# Fitting a nanobody to the helical face of an anti-sigma factor antagonist

A protein surface that mixes exposed hydrocarbon with charged side chains poses an awkward problem: a binder has to cover the greasy parts without stranding polar groups away from water. The target here, an anti-sigma factor antagonist from Bacteroidota, presented such a surface, with helices bearing F58, L62, L65, L91, L93 and I96 alongside R66, K69 and the loop residue H92. All the structures and binding outcomes below were computed, and none was measured.

Target sequence: MINTEKRGRIEIVSLTESKLNALTAETFREEVTLLFSENNSRVIINLTGVDYIDSTGFGALLSLLRVAKNNYGMLKLCSPEEPVKKIFSTLHLDSIFEIYSNLDECLKSFS

Starting nanobody: QVQLQESGGGLVQPGGSLRLSCAASGTIGEDNWMGWYRQAPGKERELVASIVPGIGTNYAESVEGRFTISRDNVKNTLYLQMNSLKPEDTAMYYCRDFNRDSWGQGTQVTVSS

Predicted structure:
């Protein structure tokens, strides 16, 4: 469901699917949750190539944000495609998540 | 399948207050993402307020400072406290459970002199 890459202390997550919906959201949530098994984990979800997220997909992202907070970790998002970016704004989620235009900007935010 | 039922709407004068309720047929889990939408005649439905457990609440700019979203997990109920009501708040108000993508049938709020 996901691919991971580590850069220093930061885990970078990419989706193998282009959609985060009712069919994929629970598996995605379960796999990313494992990255918060230790306290103070730093996780970036790279949304490159994701062209669709529905309410169950956003629910999974919110659940992961709660997991991060409970484990004193950090969850950040980067590279949302234009259709997804509009939905974040429409659902007022751009004020809840830290969202960066690209991975490089997101990585710099941890300095 | 969770069923949502709104209540508490009505006719109120400008400057008045109303509290909307949304009762769920099942338990609203403490992690359920919930919200209130409204739709004025001839306009698209818009998100007014949402509550994300463990994270916080969010409001449309047009209602910030006047409306408060809250939930009572014991009563299985979502609330919208609406203060300092204005004629432009006139709309049908809907409760939504984002996790289940379910909607209530709506309650009418009319603000007029």
């Amino acid at each position: 469901m996901i691919n991971t890459e580590k850069r220093g202390r930061i885990e970078i997550v990419s989706l193998t699917e282009s959609k985060l919906n009712a069919l994929t959201a629970e598996t995605f949530r379960e796999e990313v949750t494992l990255l918060f098994s230790e306290n103070n984990s730093r996780v970036i979800i790279n949304l490159t190539g994701v062209d669709y997220i529905d309410s169950t997909g956003f629910g999974a992202l919110l659940s992961l944000l709660r997991v991060a907070k409970n484990n004193y970790g950090m969850l950040k998002l980067c590279s949302p495609e234009e259709p997804v970016k509009k939905i974040f704004s429409t659902l007022h989620l751009d004020s809840i998540f830290e969202i960066y235009s690209n991975l490089d900007e997101c990585l710099k935010s941890f300095s | 399948q969770v069923q949502l039922q709104e209540s508490g709407g009505g006719l109120v004068q400008p400057g008045g207050s109303l509290r909307l309720s949304c009762a769920a047929s099942g338990t609203i889990g403490e992690d359920n993402w919930m919200g209130w939408y409204r739709q004025a005649p001839g306009k698209e439905r818009e998100l007014v307020a949402s509550i994300v457990p463990g994270i916080g609440t969010n409001y449309a700019e047009s209602v910030e400072g006047r409306f408060t979203i809250s939930r009572d997990n014991v009563k299985n109920t979502l609330y919208l406290q609406m203060n300092s009501l204005k004629p432009e708040d006139t709309a049908m108000y809907y409760c939504r459970d984002f996790n289940r993508d379910s909607w209530g049938q709506g309650t009418q709020v009319t603000v007029s002199s």

Numbering runs sequentially along each chain, without an antibody scheme. In the starting model, the nanobody's W33, in CDR1, lay against target F58, L62, L91 and L93, and framework L47 met target L91 and H92. From CDR2, V52 contacted target L62, I55 contacted L65 and R66, and N58 hydrogen-bonded to S95. F98, in CDR3, rested on target S55. Every change was made in the nanobody, on the best design so far.

## Trial 1: D101Q

With D101Q, predicted binding weakened. D101, in CDR3, had only grazed target S55, and the variant could not be placed reliably on the target. So marginal a contact does not explain the cost of removing the charge.

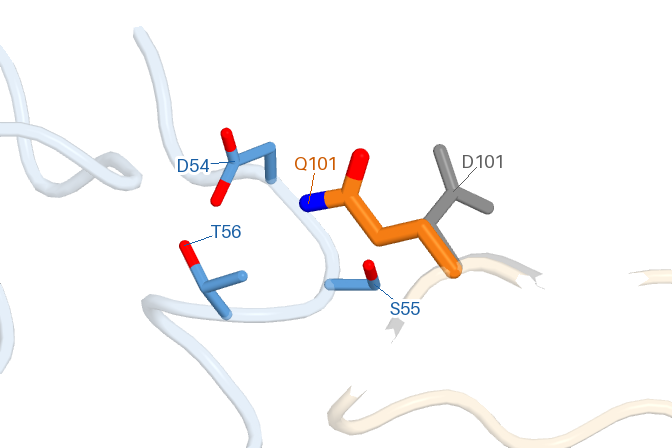
D101Q overlaid on the earlier pose near target D54, S55 and T56, with the old side chain gray, the new one orange and target residues blue. The close-ups each come from a single predicted structure, whose polar contacts are dashed; some don't hold up in repeat predictions, and the text doesn't count them.

## Trial 2: P53N+G54V

The model suggested that P53N+G54V left affinity lower than before. Both CDR2 residues had brushed target R66, and no dependable pose emerged without them. Proline restricts a backbone while glycine permits unusual turns, so either replacement could have distorted the loop.

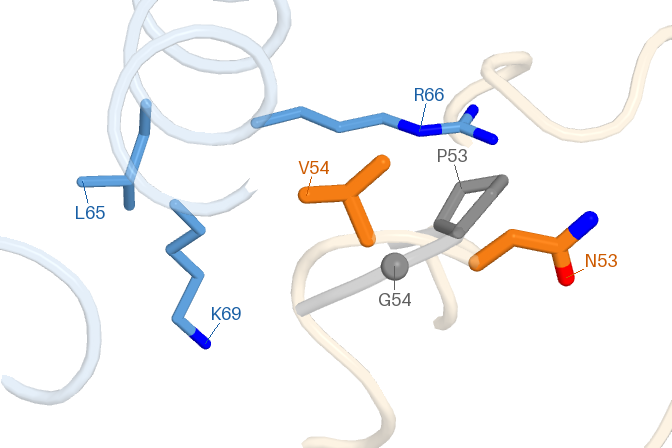
P53N+G54V overlaid on the earlier pose beside target L65, R66 and K69.

## Trial 3: F98L

Relative to the best design so far, F98L weakened the predicted association. F98 had leaned on target S55 and made a backbone hydrogen bond with it. Leucine left the placement uncertain, perhaps because it could not fill the space of the flat ring.

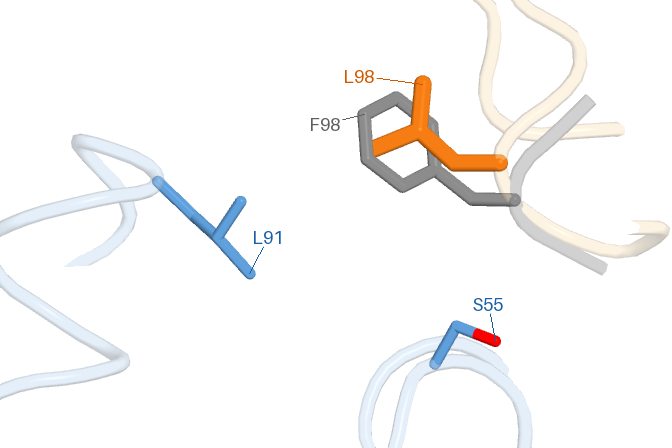
F98L with target S55 and L91.

## Trial 4: D31T

As for D31T, the binder ended up binding worse in the model. D31, in CDR1, had sat just within reach of target R66, and the threonine variant had no convincing pose. Losing a negative charge near that arginine was a plausible cause.

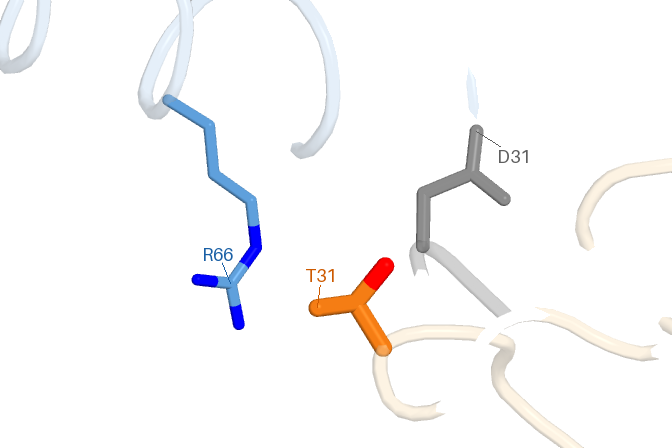
D31T beside target R66.

## Trial 5: N58A

With N58A, predicted binding improved, and the change was carried forward. This CDR2 position gave up its hydrogen bond to target S95 and instead nestled against target H92 and I96. A methyl group probably suited that spot better than an amide, which is costly to strip of water.

Contacts shifted elsewhere too. Binder D31 settled against target R66, binder I55 reached target K69, and both gained backbone hydrogen bonds, while binder F98 lost its hold on target S55.

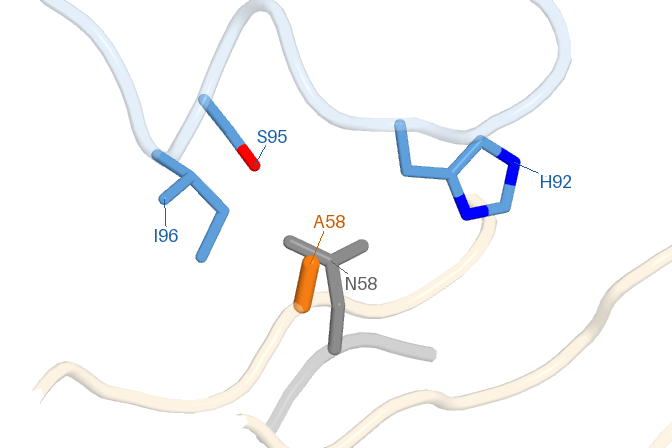
N58A among target H92, S95 and I96.

## Trial 6: I55D+T57I

The model suggested that I55D+T57I left affinity far lower than before, with no reliable pose. Binder I55 had covered target L62, L65 and R66, whereas its CDR2 neighbor T57 had only skimmed target I96. A carboxylate pressed against leucines was the likelier problem, even with positive charges nearby, but the changes were not tested separately.

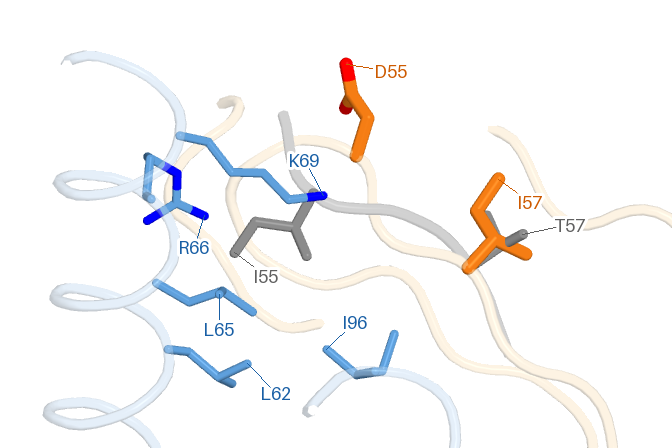
I55D+T57I overlaid on the earlier pose with target L62, L65, R66, K69 and I96.

## Trial 7: W33A+F98Y

Against the best design so far, W33A+F98Y greatly weakened the predicted association and left the docking unresolved. Alanine removed the indole that had spanned target F58, L62, L91 and L93. Tyrosine added a hydroxyl to a ring now only lightly touching target S55 and L91. I would suspect the missing indole, though this pair could not establish that.

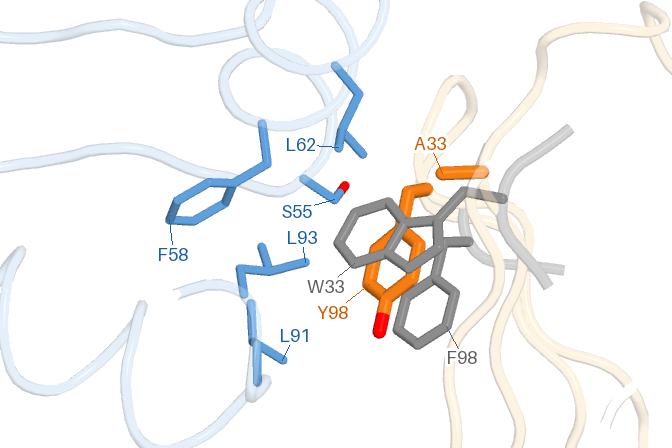
W33A+F98Y with target S55, F58, L62, L91 and L93.

## Trial 8: P53T+F98P

After P53T+F98P, the binder ended up binding much worse in the model, without a trustworthy pose. Binder P53 had by then formed a backbone hydrogen bond with target R66, while F98 remained at the fringe of the interface. Removing a proline from CDR2 and inserting one in CDR3 could have reshaped either loop.

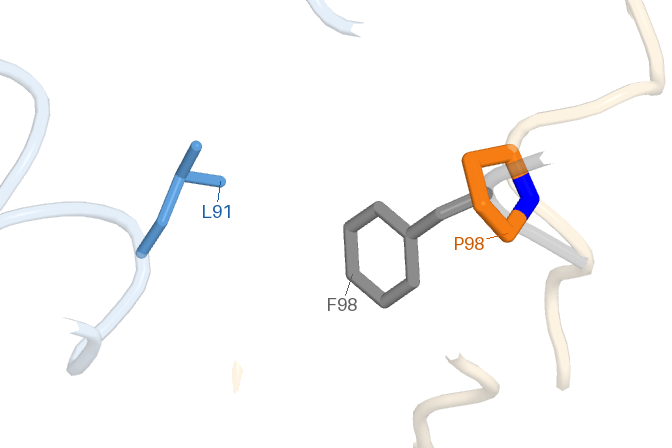
The F98P change overlaid on the earlier pose near target L91.

## Trial 9: T57R

With T57R, predicted binding held steady, and the change was not kept. Threonine had made glancing contact with target I96, and arginine found no lasting partner. Binder L47 gained a backbone hydrogen bond to target H92, but binder D31 lost a salt bridge to target R66, and binder I55 lost its contacts with target L62 and K69. These shifts may have offset one another.

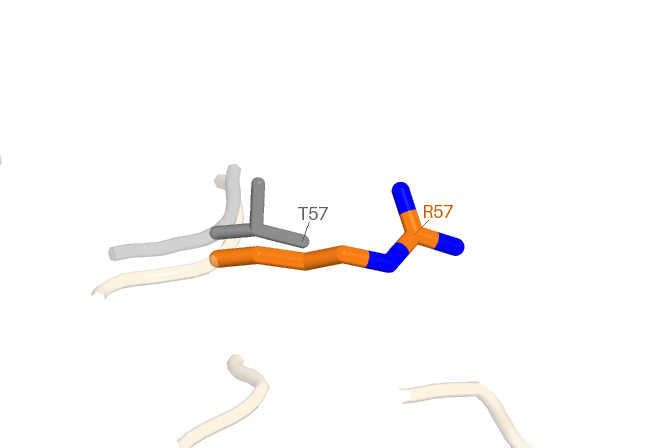
T57R, with no target residue close enough to be drawn.

## Trial 10: V52S

The model suggested that V52S left affinity much lower than before. Binder V52 had sat against target L62, and with serine the complex was no longer well defined. Exchanging branched hydrocarbon for a smaller, polar side chain presumably left that leucine poorly covered.

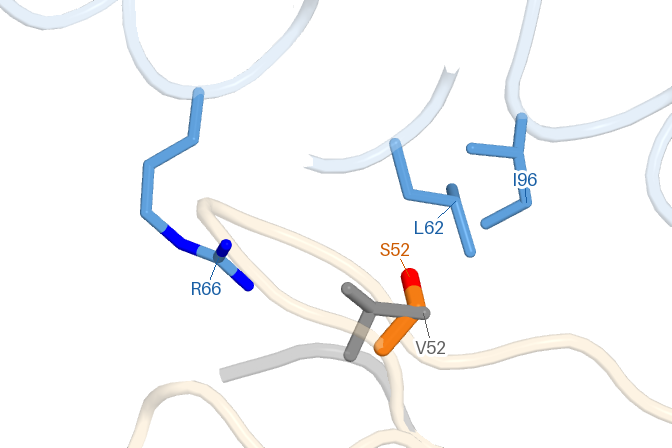
V52S overlaid on the earlier pose with target L62, R66 and I96.

## Trial 11: D31R

Compared with the best design so far, D31R sharply weakened the predicted association. Binder D31 had engaged target R66 through packing, a backbone hydrogen bond and a salt bridge. The variant had no credible pose, consistent with repulsion between arginines and with the earlier setback when threonine removed the same negative charge.

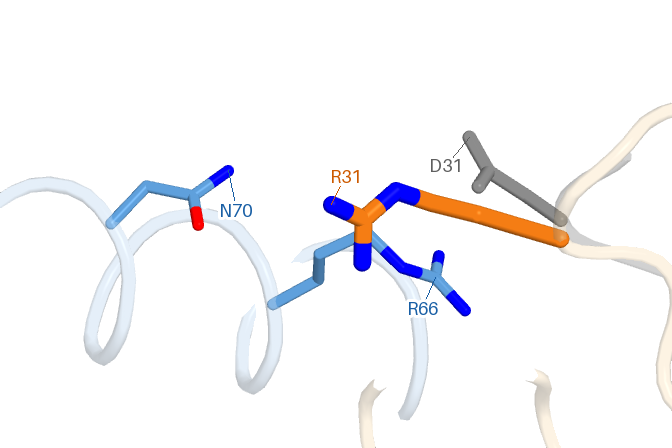
D31R overlaid on the earlier pose near target R66 and N70.

## Trial 12: S50E

With S50E in place, the binder ended up binding better in the model, and this became the best design so far. Serine, in CDR2, had made no persistent contact, whereas the longer glutamate just reached target L91, H92 and L93. Binder L47 gained a backbone hydrogen bond to target H92, and binder D31 lost its salt bridge.

The extra reach may have helped seat the target's H92 loop. Yet T57R had produced those same shifts at L47 and D31 without a benefit, so the contacts explained the gain only in part.

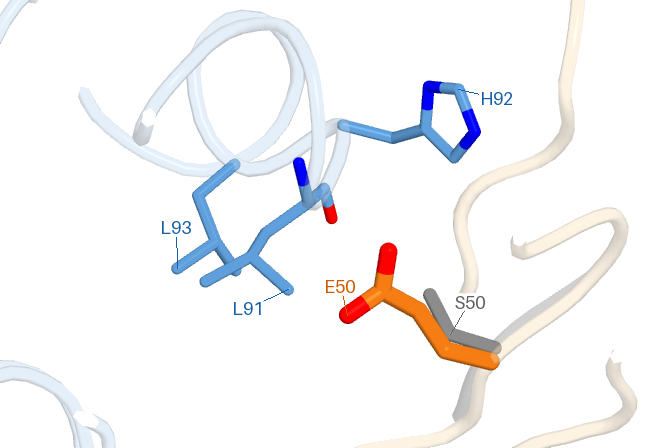
S50E beside target L91, H92 and L93.

## Trial 13: A58S

With A58S, predicted binding weakened severely, and the pose became uncertain. Binder A58 had been tucked against target I96, and serine added only a hydroxyl. Since alanine had also outperformed asparagine, this spot appeared to prefer a nonpolar group, with small size alone being insufficient.

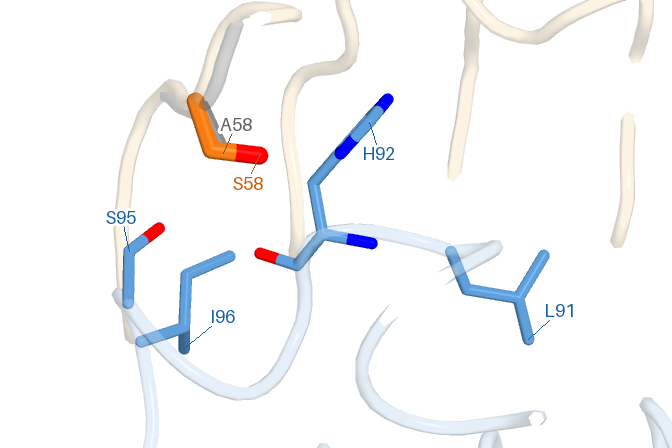
A58S overlaid on the earlier pose with target L91, H92, S95 and I96.

## Trial 14: W33R

The model suggested that W33R left affinity far below its previous level, with no settled binding mode. Arginine is long, but it would bring a charge onto target F58, L62, L91 and L93, where tryptophan had laid a broad aromatic face. This single change supported the suspicion about W33 raised by W33A+F98Y.

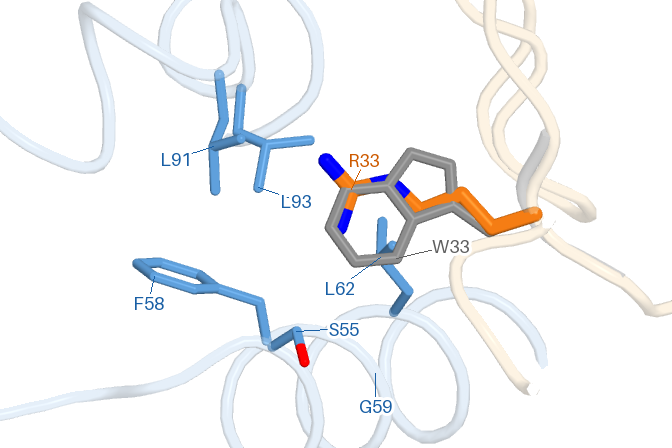
W33R overlaid on the earlier pose with target S55, F58, G59, L62, L91 and L93.

## Trial 15: N32F

Relative to the best design so far, N32F greatly weakened the predicted association, and the model could not position the variant with confidence. Binder N32 had no regular partner on the target, so contacts offered no explanation. A bulky ring may have disturbed CDR1 between D31 and W33.

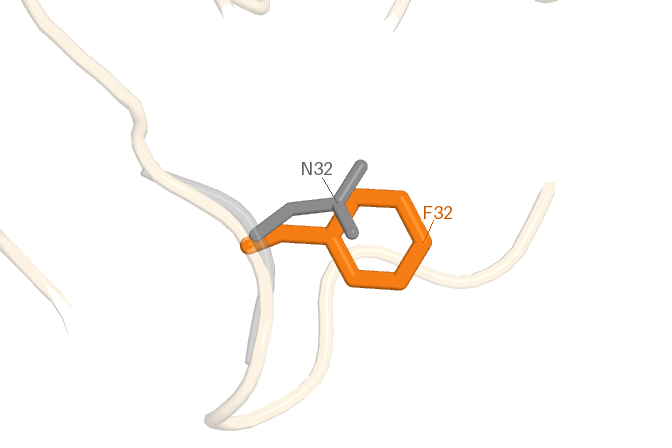
N32F overlaid on the earlier pose, with no target residue close enough to be drawn.

## Trial 16: I55V+R100T

As for I55V+R100T, the binder ended up binding better in the model, and both changes were kept. Valine preserved the contacts with target L65 and R66, and binder W33 now also lay against target G59. Position 100, in CDR3, had no stable contact as either arginine or threonine. The shorter valine may have allowed closer seating, or losing a positive charge may have helped, but neither change could be credited alone.

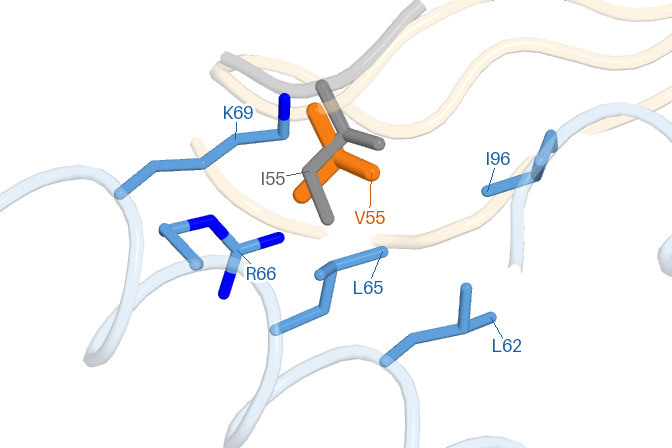
The I55V change with target L62, L65, R66, K69 and I96.

## Trial 17: D31N+Y59R

With D31N+Y59R, predicted binding weakened drastically, and no reliable pose remained. Binder D31 had still been lying against target R66 and sharing a backbone hydrogen bond with it, while binder Y59, in CDR2, had grazed target H92. Loss of the acid fitted the other results at position 31, although the new arginine could also have been responsible.

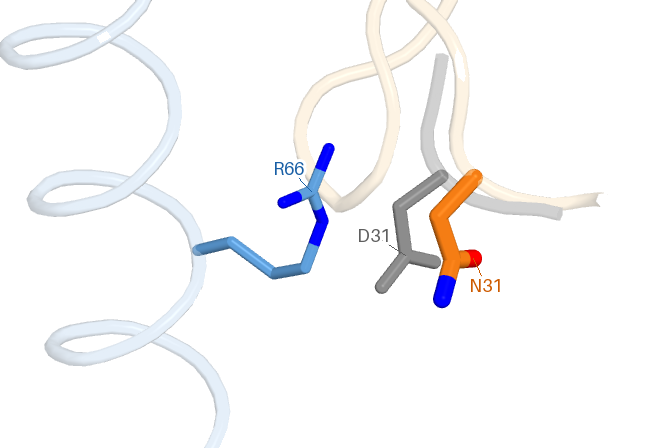
The D31N change overlaid on the earlier pose beside target R66.

## The resulting design

The best design overall came from trial 16 and carried S50E+I55V+N58A+R100T. Its predicted binding was far better than that of the starting nanobody, and its interface was modelled with confidence.

Final nanobody: QVQLQESGGGLVQPGGSLRLSCAASGTIGEDNWMGWYRQAPGKERELVAEIVPGVGTAYAESVEGRFTISRDNVKNTLYLQMNSLKPEDTAMYYCRDFNTDSWGQGTQVTVSS

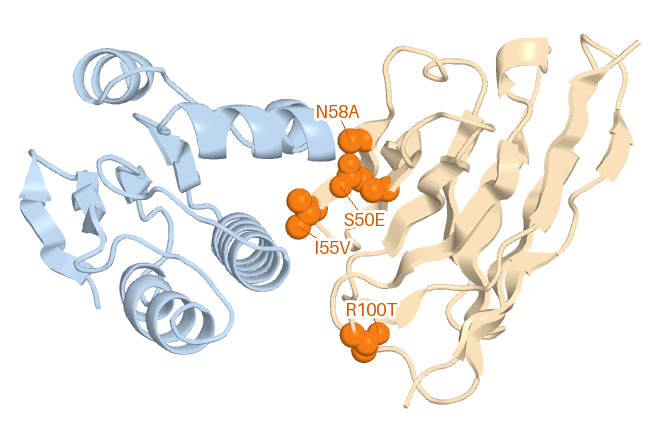
The whole final complex, with the target pale blue, the binder pale orange and side chains that differ from the start as orange spheres.

## What this target wants from a binder

The predictions favored a nonpolar core built around a large aromatic, binder W33, over target F58, G59, L62, L91 and L93. Around it they favored compact aliphatic side chains: binder V52 on target L62, V55 on target L65 and R66, and A58 on target H92 and I96. Binder L47 covered target L91 and H92 throughout, though it was never varied.

At the edges, the models preferred aspartate at binder position 31, facing target R66, even though the salt bridge itself did not persist. They also preferred glutamate to serine at binder position 50, near the target's H92 loop. Binder P53 shared a backbone hydrogen bond with target R66, but was only ever replaced alongside another residue.

The computed results argued against polar or charged replacements in the core, even a lone hydroxyl at binder position 52 or 58, and against a neutral or positive residue at position 31. They also favored caution with binder N32, the P53 and G54 turn, F98 and D101, where changes lowered predicted binding despite limited direct contact with the target.